The target is a ShlB/FhaC/HecB family hemolysin secretion/activation protein from Enterobacterales, and the binder is a 94-residue minibinder.

Target sequence: MVNLDLEGSVNFRVYENWLNYSPHFSLQYSPDSLSSLNRFSLANRWTVRGFDGEYSLQDNKGWYWRNDLSWIIPGKPIQPYIGVDAGQVYGNYNQQYYTGKTAIGSAVGLRGKLLQTRFDLFAGTPLKKPQAFHTDPLTLGFSLQWKY

Starting binder: GRQIRLRADGEAARAVLANLAAKGPALADEWRRLGFPEMPIEFFFNRRADGSPRAELYVPYDKDRVPPERIQELVDLVRQLIPPGSDAFVEVHD

Predicted complex (target, then binder):
């Protein structure tokens, strides 16, 4: 089994606005069939956002590509962002359940730091999924991390 | 790494959300008072396939900074978000 993860973060300016682009690409390849514990999974908060995670696309091979574009507002501790994620799975497992292999989803949110707390508040929705794949059309969530 | 996971469905999910909003700052203060370092949480509030609400909370922790004998203290803090008498649960898993 081979795993590849690539992450980047680039600040750049468009006219007078500072932006951040933060991609994350992940790929798993295995020539052998995998147990459910080791299968590559999509359509959850960790891979392709915008899905409720009740069901997933799974197989022994796949990739996802997460993309965040954030607005860096001078003097503000809060950065609005949008995210678009895509992924596909390949193999003999997923096709037993779905004719499609692609999940695309989106998120919008606010992230930042206030006092000693880092936060991320977000909403997401699916953009593309297999026809029979069921998911909530709207997900809401947040992340909190604080330091002493 | 390990994480502490809370899951609640139905009315318990709404109660967990309300409890997090009401008790979150106090729980963060208690967390600090107990000497635990930085502790991220992620919270999701979604609808299940049958339309009922679901709340999920994840608290990843560093096993090198939280010894096994102290894990129950963290679980007990997270469990305060659960309304009495519900089937919501808190678990520790890898």
């Amino acid at each position: 089994m081979v795993n590849l993860d690539l992450e980047g973060s680039v600040n750049f300016r468009v006219y007078e606005n500072w932006l951040n682009y933060s991609p994350h690409f992940s790929l798993q390849y295995s020539p052998d069939s995998l147990s459910s514990l080791n299968r590559f999974s999509l359509a959850n908060r960790w891979t392709v956002r915008g899905f409720d995670g009740e069901y997933s696309l799974q197989d022994n091979k796949g990739w996802y590509w997460r993309n965040d574009l954030s607005w860096i507002i001078p003097g503000k501790p809060i950065q609005p962002y949008i995210g678009v994620d895509a992924g596909q799975v390949y193999g003999n497992y997923n096709q037993q359940y779905y004719t499609g292999k692609t999940a695309i989803g989106s998120a919008v949110g606010l992230r930042g730091k206030l006092l000693q707390t880092r936060f991320d508040l977000f909403a997401g929705t699916p953009l593309k999924k297999p026809q029979a794949f069921h998911t909530d059309p709207l997900t809401l969530g947040f992340s909190l991390q604080w330091k002493y | 790494g390990r994480q502490i996971r809370l899951r609640a469905d139905g009315e318990a999910a709404r109660a967990v959300l309300a409890n997090l909003a009401a008790k979150g700052p106090a729980l963060a203060d208690e967390w600090r008072r107990l000497g635990f370092p930085e502790m991220p949480i992620e919270f999701f509030f979604n609808r299940r396939a049958d339309g009922s609400p679901r709340a999920e909370l994840y608290v990843p922790y560093d096993k090198d900074r939280v010894p096994p004998e102290r894990i129950q203290e963290l679980v007990d803090l997270v469990r305060q978000l659960i309304p009495p008498g519900s089937d919501a649960f808190v678990e520790v898993h890898d």

The site centers on the target's C-terminal strand, T139 to K147, along with Y148 and nearby loops. The binder starts with its second strand alongside, pairing the backbones of I41, F43 and F45 with target L144, F142 and L140, respectively. Every structure here is predicted, and every effect comes from comparing modelled interfaces rather than from measurement. Swaps always refer to the binder, and the starting design is the first running best.

Q: What does L6V+A28P+F43L do, spanning the first strand, first helix and second strand?

A: Computed binding goes down sharply, and the mutant is dropped. Binder L6 has no lasting target contact, but A28 rests on target W146, and F43 both pairs with and leans on target F142. The mutant cannot be placed reliably. Proline may disrupt the helix, or the lost ring may matter, but these effects cannot be separated.

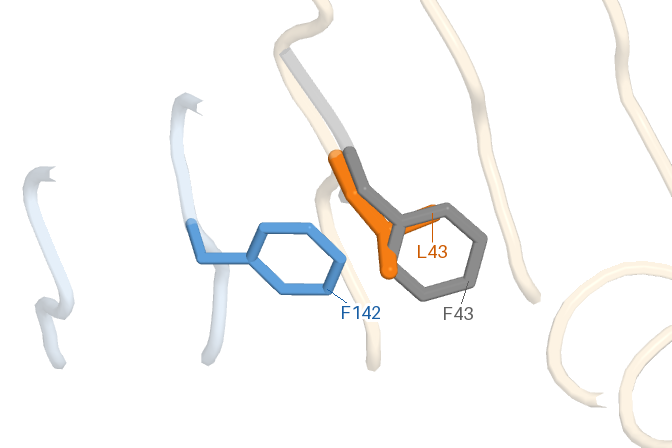
F43L is shown beside target F142, with the old side chain gray, the new one orange and the target blue. Each close-up shows one of several predicted models, with close polar atoms joined by dashes; some don't hold up in repeat predictions, and the text doesn't count them.

Q: How does I41S, in the second strand, fare?

A: It is predicted to be harmless but no help, so the running best stays. The binder shifts: I41 pairs with target L144, whereas S41 pairs with target W146. Binder F43 and F45 lose their original backbone partners, while M39 gains one in target Y148. The new contacts seem to offset those lost.

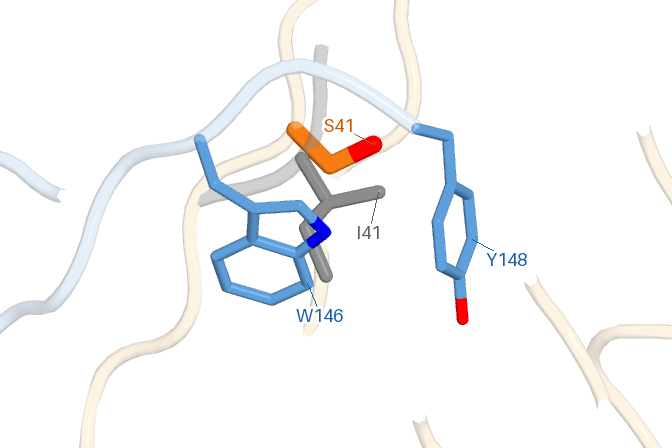
I41S appears with target W146 and Y148, the old binder overlaid on the new pose.

Q: What about a bigger ring in that strand, F43W?

A: This is a predicted loss, and F43 stays. Phenylalanine lies against target F142, whereas the tryptophan mutant has no dependable placement. The double ring may be too bulky here, although there are no new contacts to confirm that.

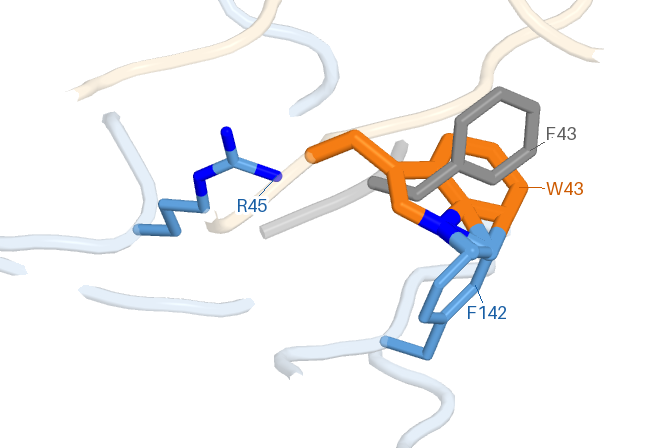
F43W is drawn with target R45 and F142.

Q: What follows from R32K+E38K+A49V, in the first helix and two loops?

A: Computed binding holds about level, and the swaps are not kept. Binder K32 gives up the contact R32 makes with target Y148, while position 38 leaves target Q145 and K147 for Y148. Position 49 only grazes the target either way. These original side chains appear replaceable, at least together.

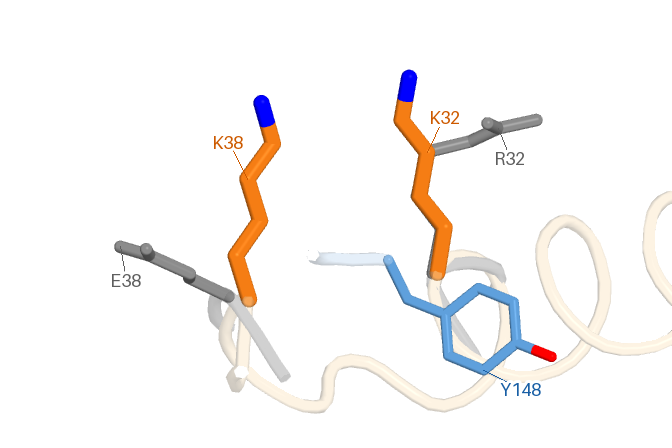
E38K and R32K are shown with target Y148, the old binder overlaid on the new pose.

Q: How does M39L+R48Y+Y58M fare, across a loop and the second and third strands?

A: It is predicted to boost binding and becomes the running best. Position 58 trades target R45 for target W46, which binder Q3 and P60 now touch too. Binder L39, like the methionine, only brushes the target strand, and Y48 finds no steady partner. This mutant alone cannot show which swap helps.

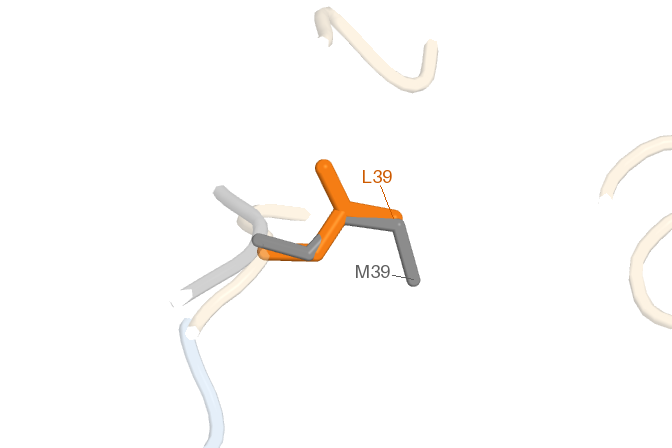
M39L is shown with the old binder overlaid on the new pose and no target residue near enough to draw.

Q: What does F44W do in the second strand?

A: Computed binding goes up, and the swap is carried forward. Both rings lie against target R45 and F122, but tryptophan touches target S143 in place of T139. Its broader face may cover this patch better, outweighing losses such as the hydrogen bond from binder N46 to target T139.

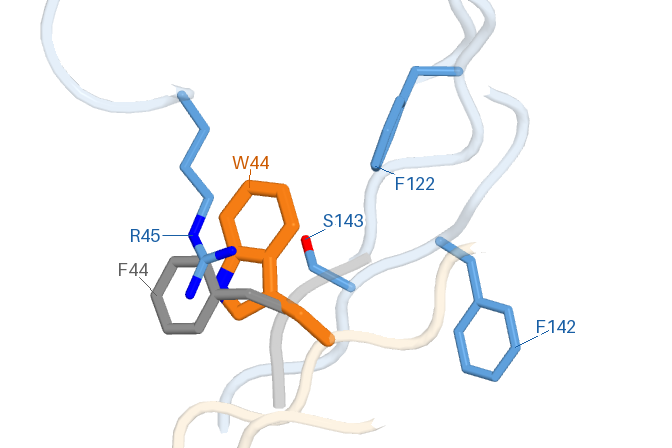
F44W appears with target R45, F122, F142 and S143, the old binder overlaid on the new pose.

Q: What if L39M puts methionine back in the loop?

A: The predicted loss is large, so leucine stays. In the running best as now modelled, binder L39 lies against target Y148 and pairs with its backbone, whereas M39 merely skims target L144 to W146. Binder L20 also returns from target W146 to its starting partner, F142. Branched, less flexible leucine may favor a strand alignment shifted toward the target's C-terminus.

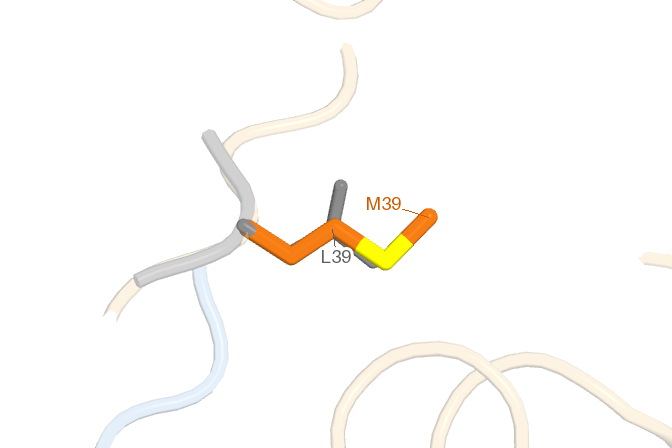
L39M is shown with the old binder overlaid on the new pose and no target residue within drawing range.

Q: And if M58Y puts tyrosine back in the third strand?

A: That is predicted to be helpful, giving a new running best. Binder M58 by now hardly reaches target R45, while Y58 hydrogen-bonds to it and rests on target W46. A ring with a hydroxyl plausibly suits this charged and aromatic pair. Binder A49 also gains backbone pairing with target L138. Evidently a mutant can advance while carrying a swap worth undoing later.

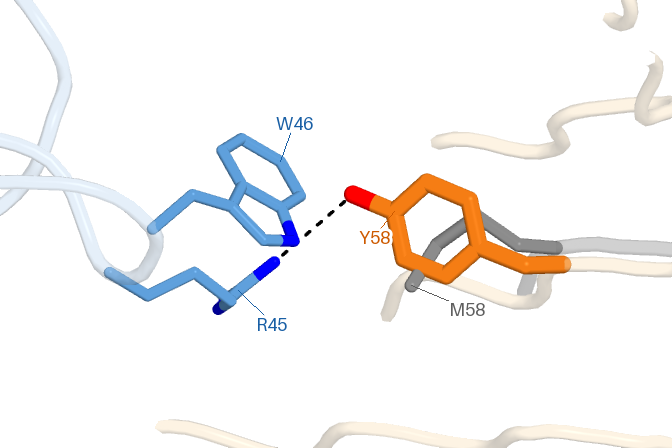
M58Y is drawn with target R45 and W46.

Q: How does R47L, late in the second strand, fare?

A: It brings a predicted gain and joins the running best. Arginine and leucine make the same backbone bond to target L140. Elsewhere, binder D50 moves away from the like-charged target D136, but binder A49 and R54 lose hydrogen bonds. A nonpolar side chain may suit this neighborhood, though the contacts do not clearly explain the gain.

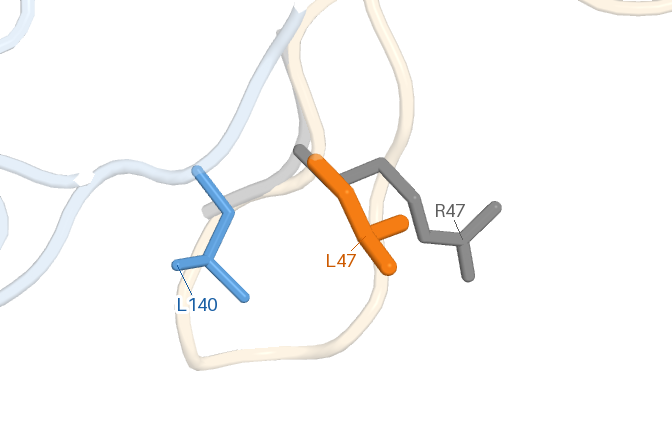
R47L is shown beside target L140.

Q: What does adding a hydroxyl through F43Y do?

A: Computed binding is essentially unchanged, and F43 is retained. Binder F43 now pairs with target L144, two residues along from its starting partner, and touches target F142 and W146. Tyrosine keeps all of this except the W146 contact. The position seems to accommodate a single ring more readily than tryptophan's double one.

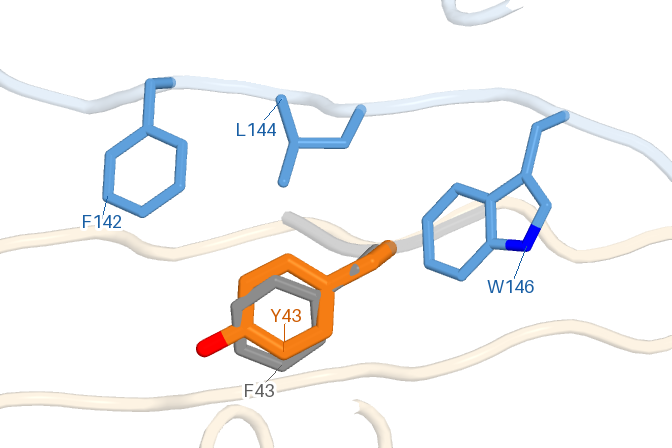
F43Y appears among target F142, L144 and W146.

Q: What comes of G24Q+E38A+F43W, in the first helix, a loop and the second strand?

A: It is predicted to diminish binding greatly and is set aside. Beforehand, binder G24 just reaches target Y148, E38 forms a salt bridge with target K147, and F43 nestles against target F142 and W146. No trustworthy complex emerges afterward. F43W is a suspect, given its earlier loss alone, but the other swaps may contribute.

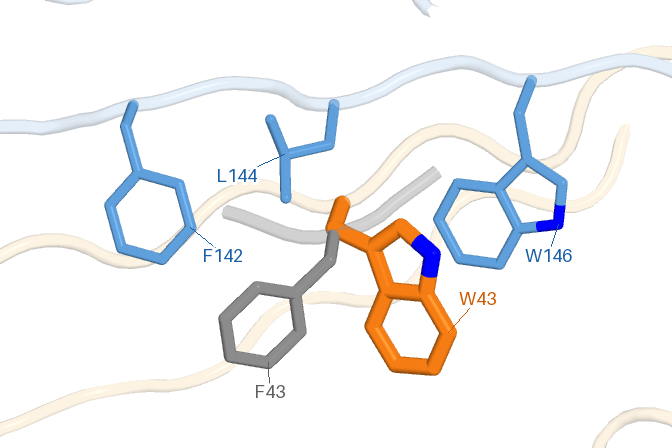
F43W is drawn with target F142, L144 and W146.

Q: How about E42L+F43S+E56M, in the second and third strands?

A: Computed binding falls steeply, leaving the running best as it is. Binder E42 has little target contact to lose, but serine removes the ring at 43, and methionine cannot reproduce the salt bridge from binder E56 to target R45. Either could matter, and the mutant's placement is too uncertain to say more.

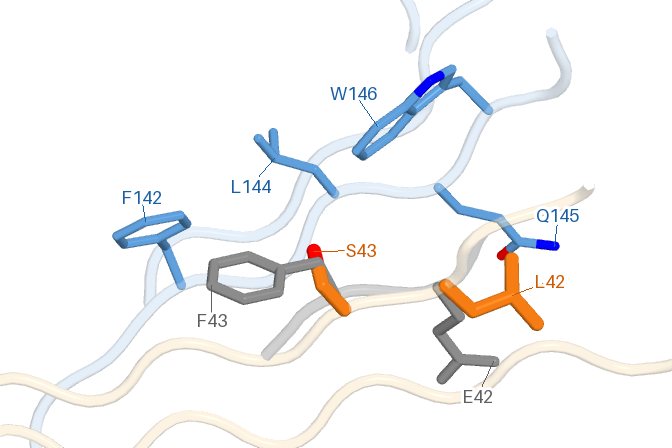
F43S and E42L are shown with target F142, L144, Q145 and W146, the mutant overlaid on the earlier pose.

Q: What does W44Y+F45L+E56N do in those same strands?

A: A large predicted loss results, and none of it is kept. In the running best, W44 covers target R45, F122 and S143, while binder F45 pairs with and rests on target F142. The mutant, which finds no convincing position, shrinks both side chains and removes the charge at 56. Removing E56 is a shared feature with the previous mutant, a suggestive link that falls short of proof.

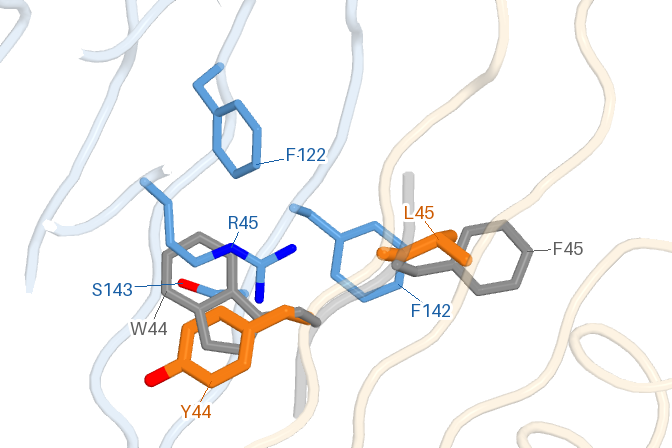
W44Y and F45L appear with target R45, F122, F142 and S143, the mutant overlaid on the earlier pose.

Q: What happens with E38P+E42L+W44F, in the second strand and the loop before it?

A: Computed binding rises, making this the running best. Binder P38 gives up the salt bridge to target K147, but L42 settles against target W46 and Q145, and F44 touches target W46 in place of F122. Binder G24 and W31 gain contacts with target Y148 as L39 stops leaning on it. Nonpolar cover for target W46 may help, though no single swap earns the credit. Since F44W alone is a predicted gain earlier, the preferred ring may depend on its neighbors.

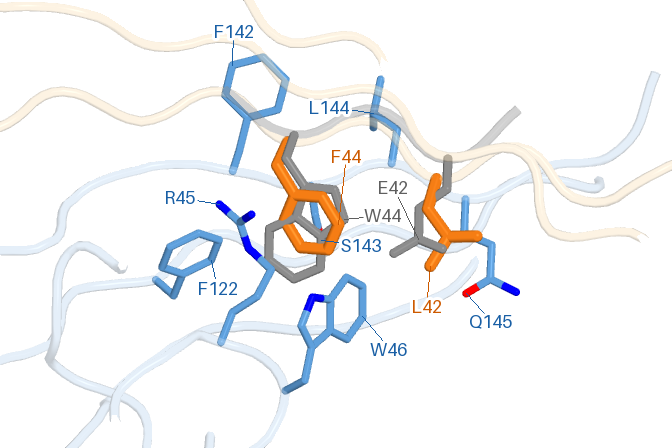
W44F and E42L are shown among target residues including R45, W46, F122, S143 and Q145.

Q: What if L47R returns arginine to the second strand?

A: It is predicted to be very harmful, so L47 stays. The backbone bond to target L140 survives, but binder G24 loses its hydrogen bond to target Y148, binder N46 leaves target F122, and binder A49 moves from target P137 to D136. These scattered changes offer no clear mechanism, yet swaps in both directions favor leucine.

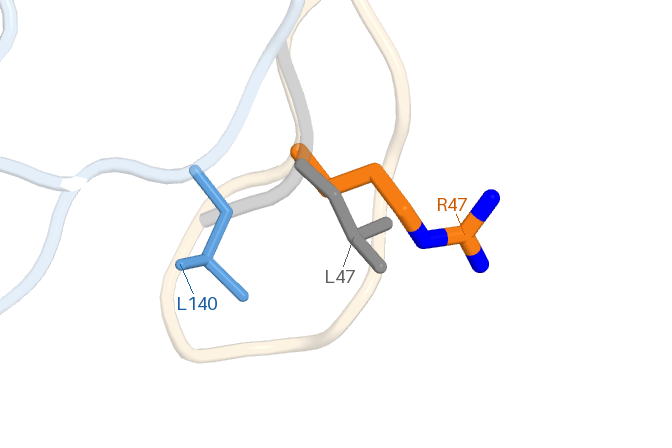
L47R is drawn beside target L140.

The overall best design comes from the E38P+E42L+W44F mutant. It differs from the start by E38P+M39L+E42L+R47L+R48Y, with a large predicted gain in binding and a confidently modelled interface.

Final binder: GRQIRLRADGEAARAVLANLAAKGPALADEWRRLGFPPLPILFFFNLYADGSPRAELYVPYDKDRVPPERIQELVDLVRQLIPPGSDAFVEVHD

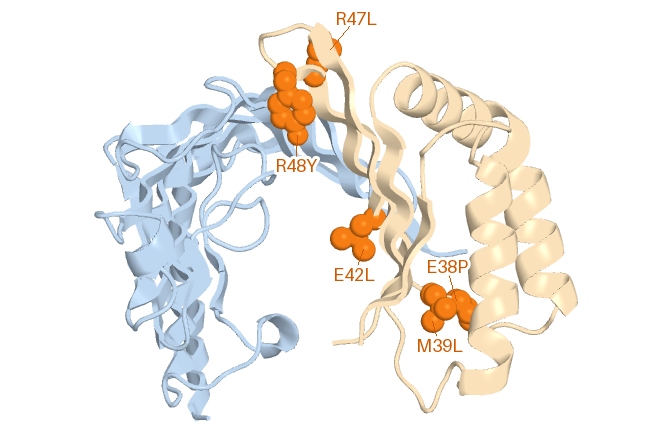
The final complex is shown with the target pale blue, the binder pale orange and side chains that differ from the start as orange spheres.

Against this target, the predictions favor an extended backbone pairing, with binder positions 39, 41, 43, 45 and 47 opposite target Y148, W146, L144, F142 and L140. Leucine is favored over methionine at 39 and over arginine at 47, each supported by single swaps. Position 43 does best with phenylalanine or tyrosine. In the final model, binder I41, F43, F45 and the first helix cover the target's aromatic row of F142, W146 and Y148.

Around target R45 and W46, the predictions favor an aromatic residue at binder position 44 and tyrosine at 58. Leucine at 42, phenylalanine at 45 and glutamate at 56 also look suitable, on the weaker evidence of combined swaps. The choices to avoid are methionine at 39, tryptophan at 43 and arginine at 47, and, less certainly, a nonaromatic residue at 43, an uncharged one at 56 or proline within the first helix.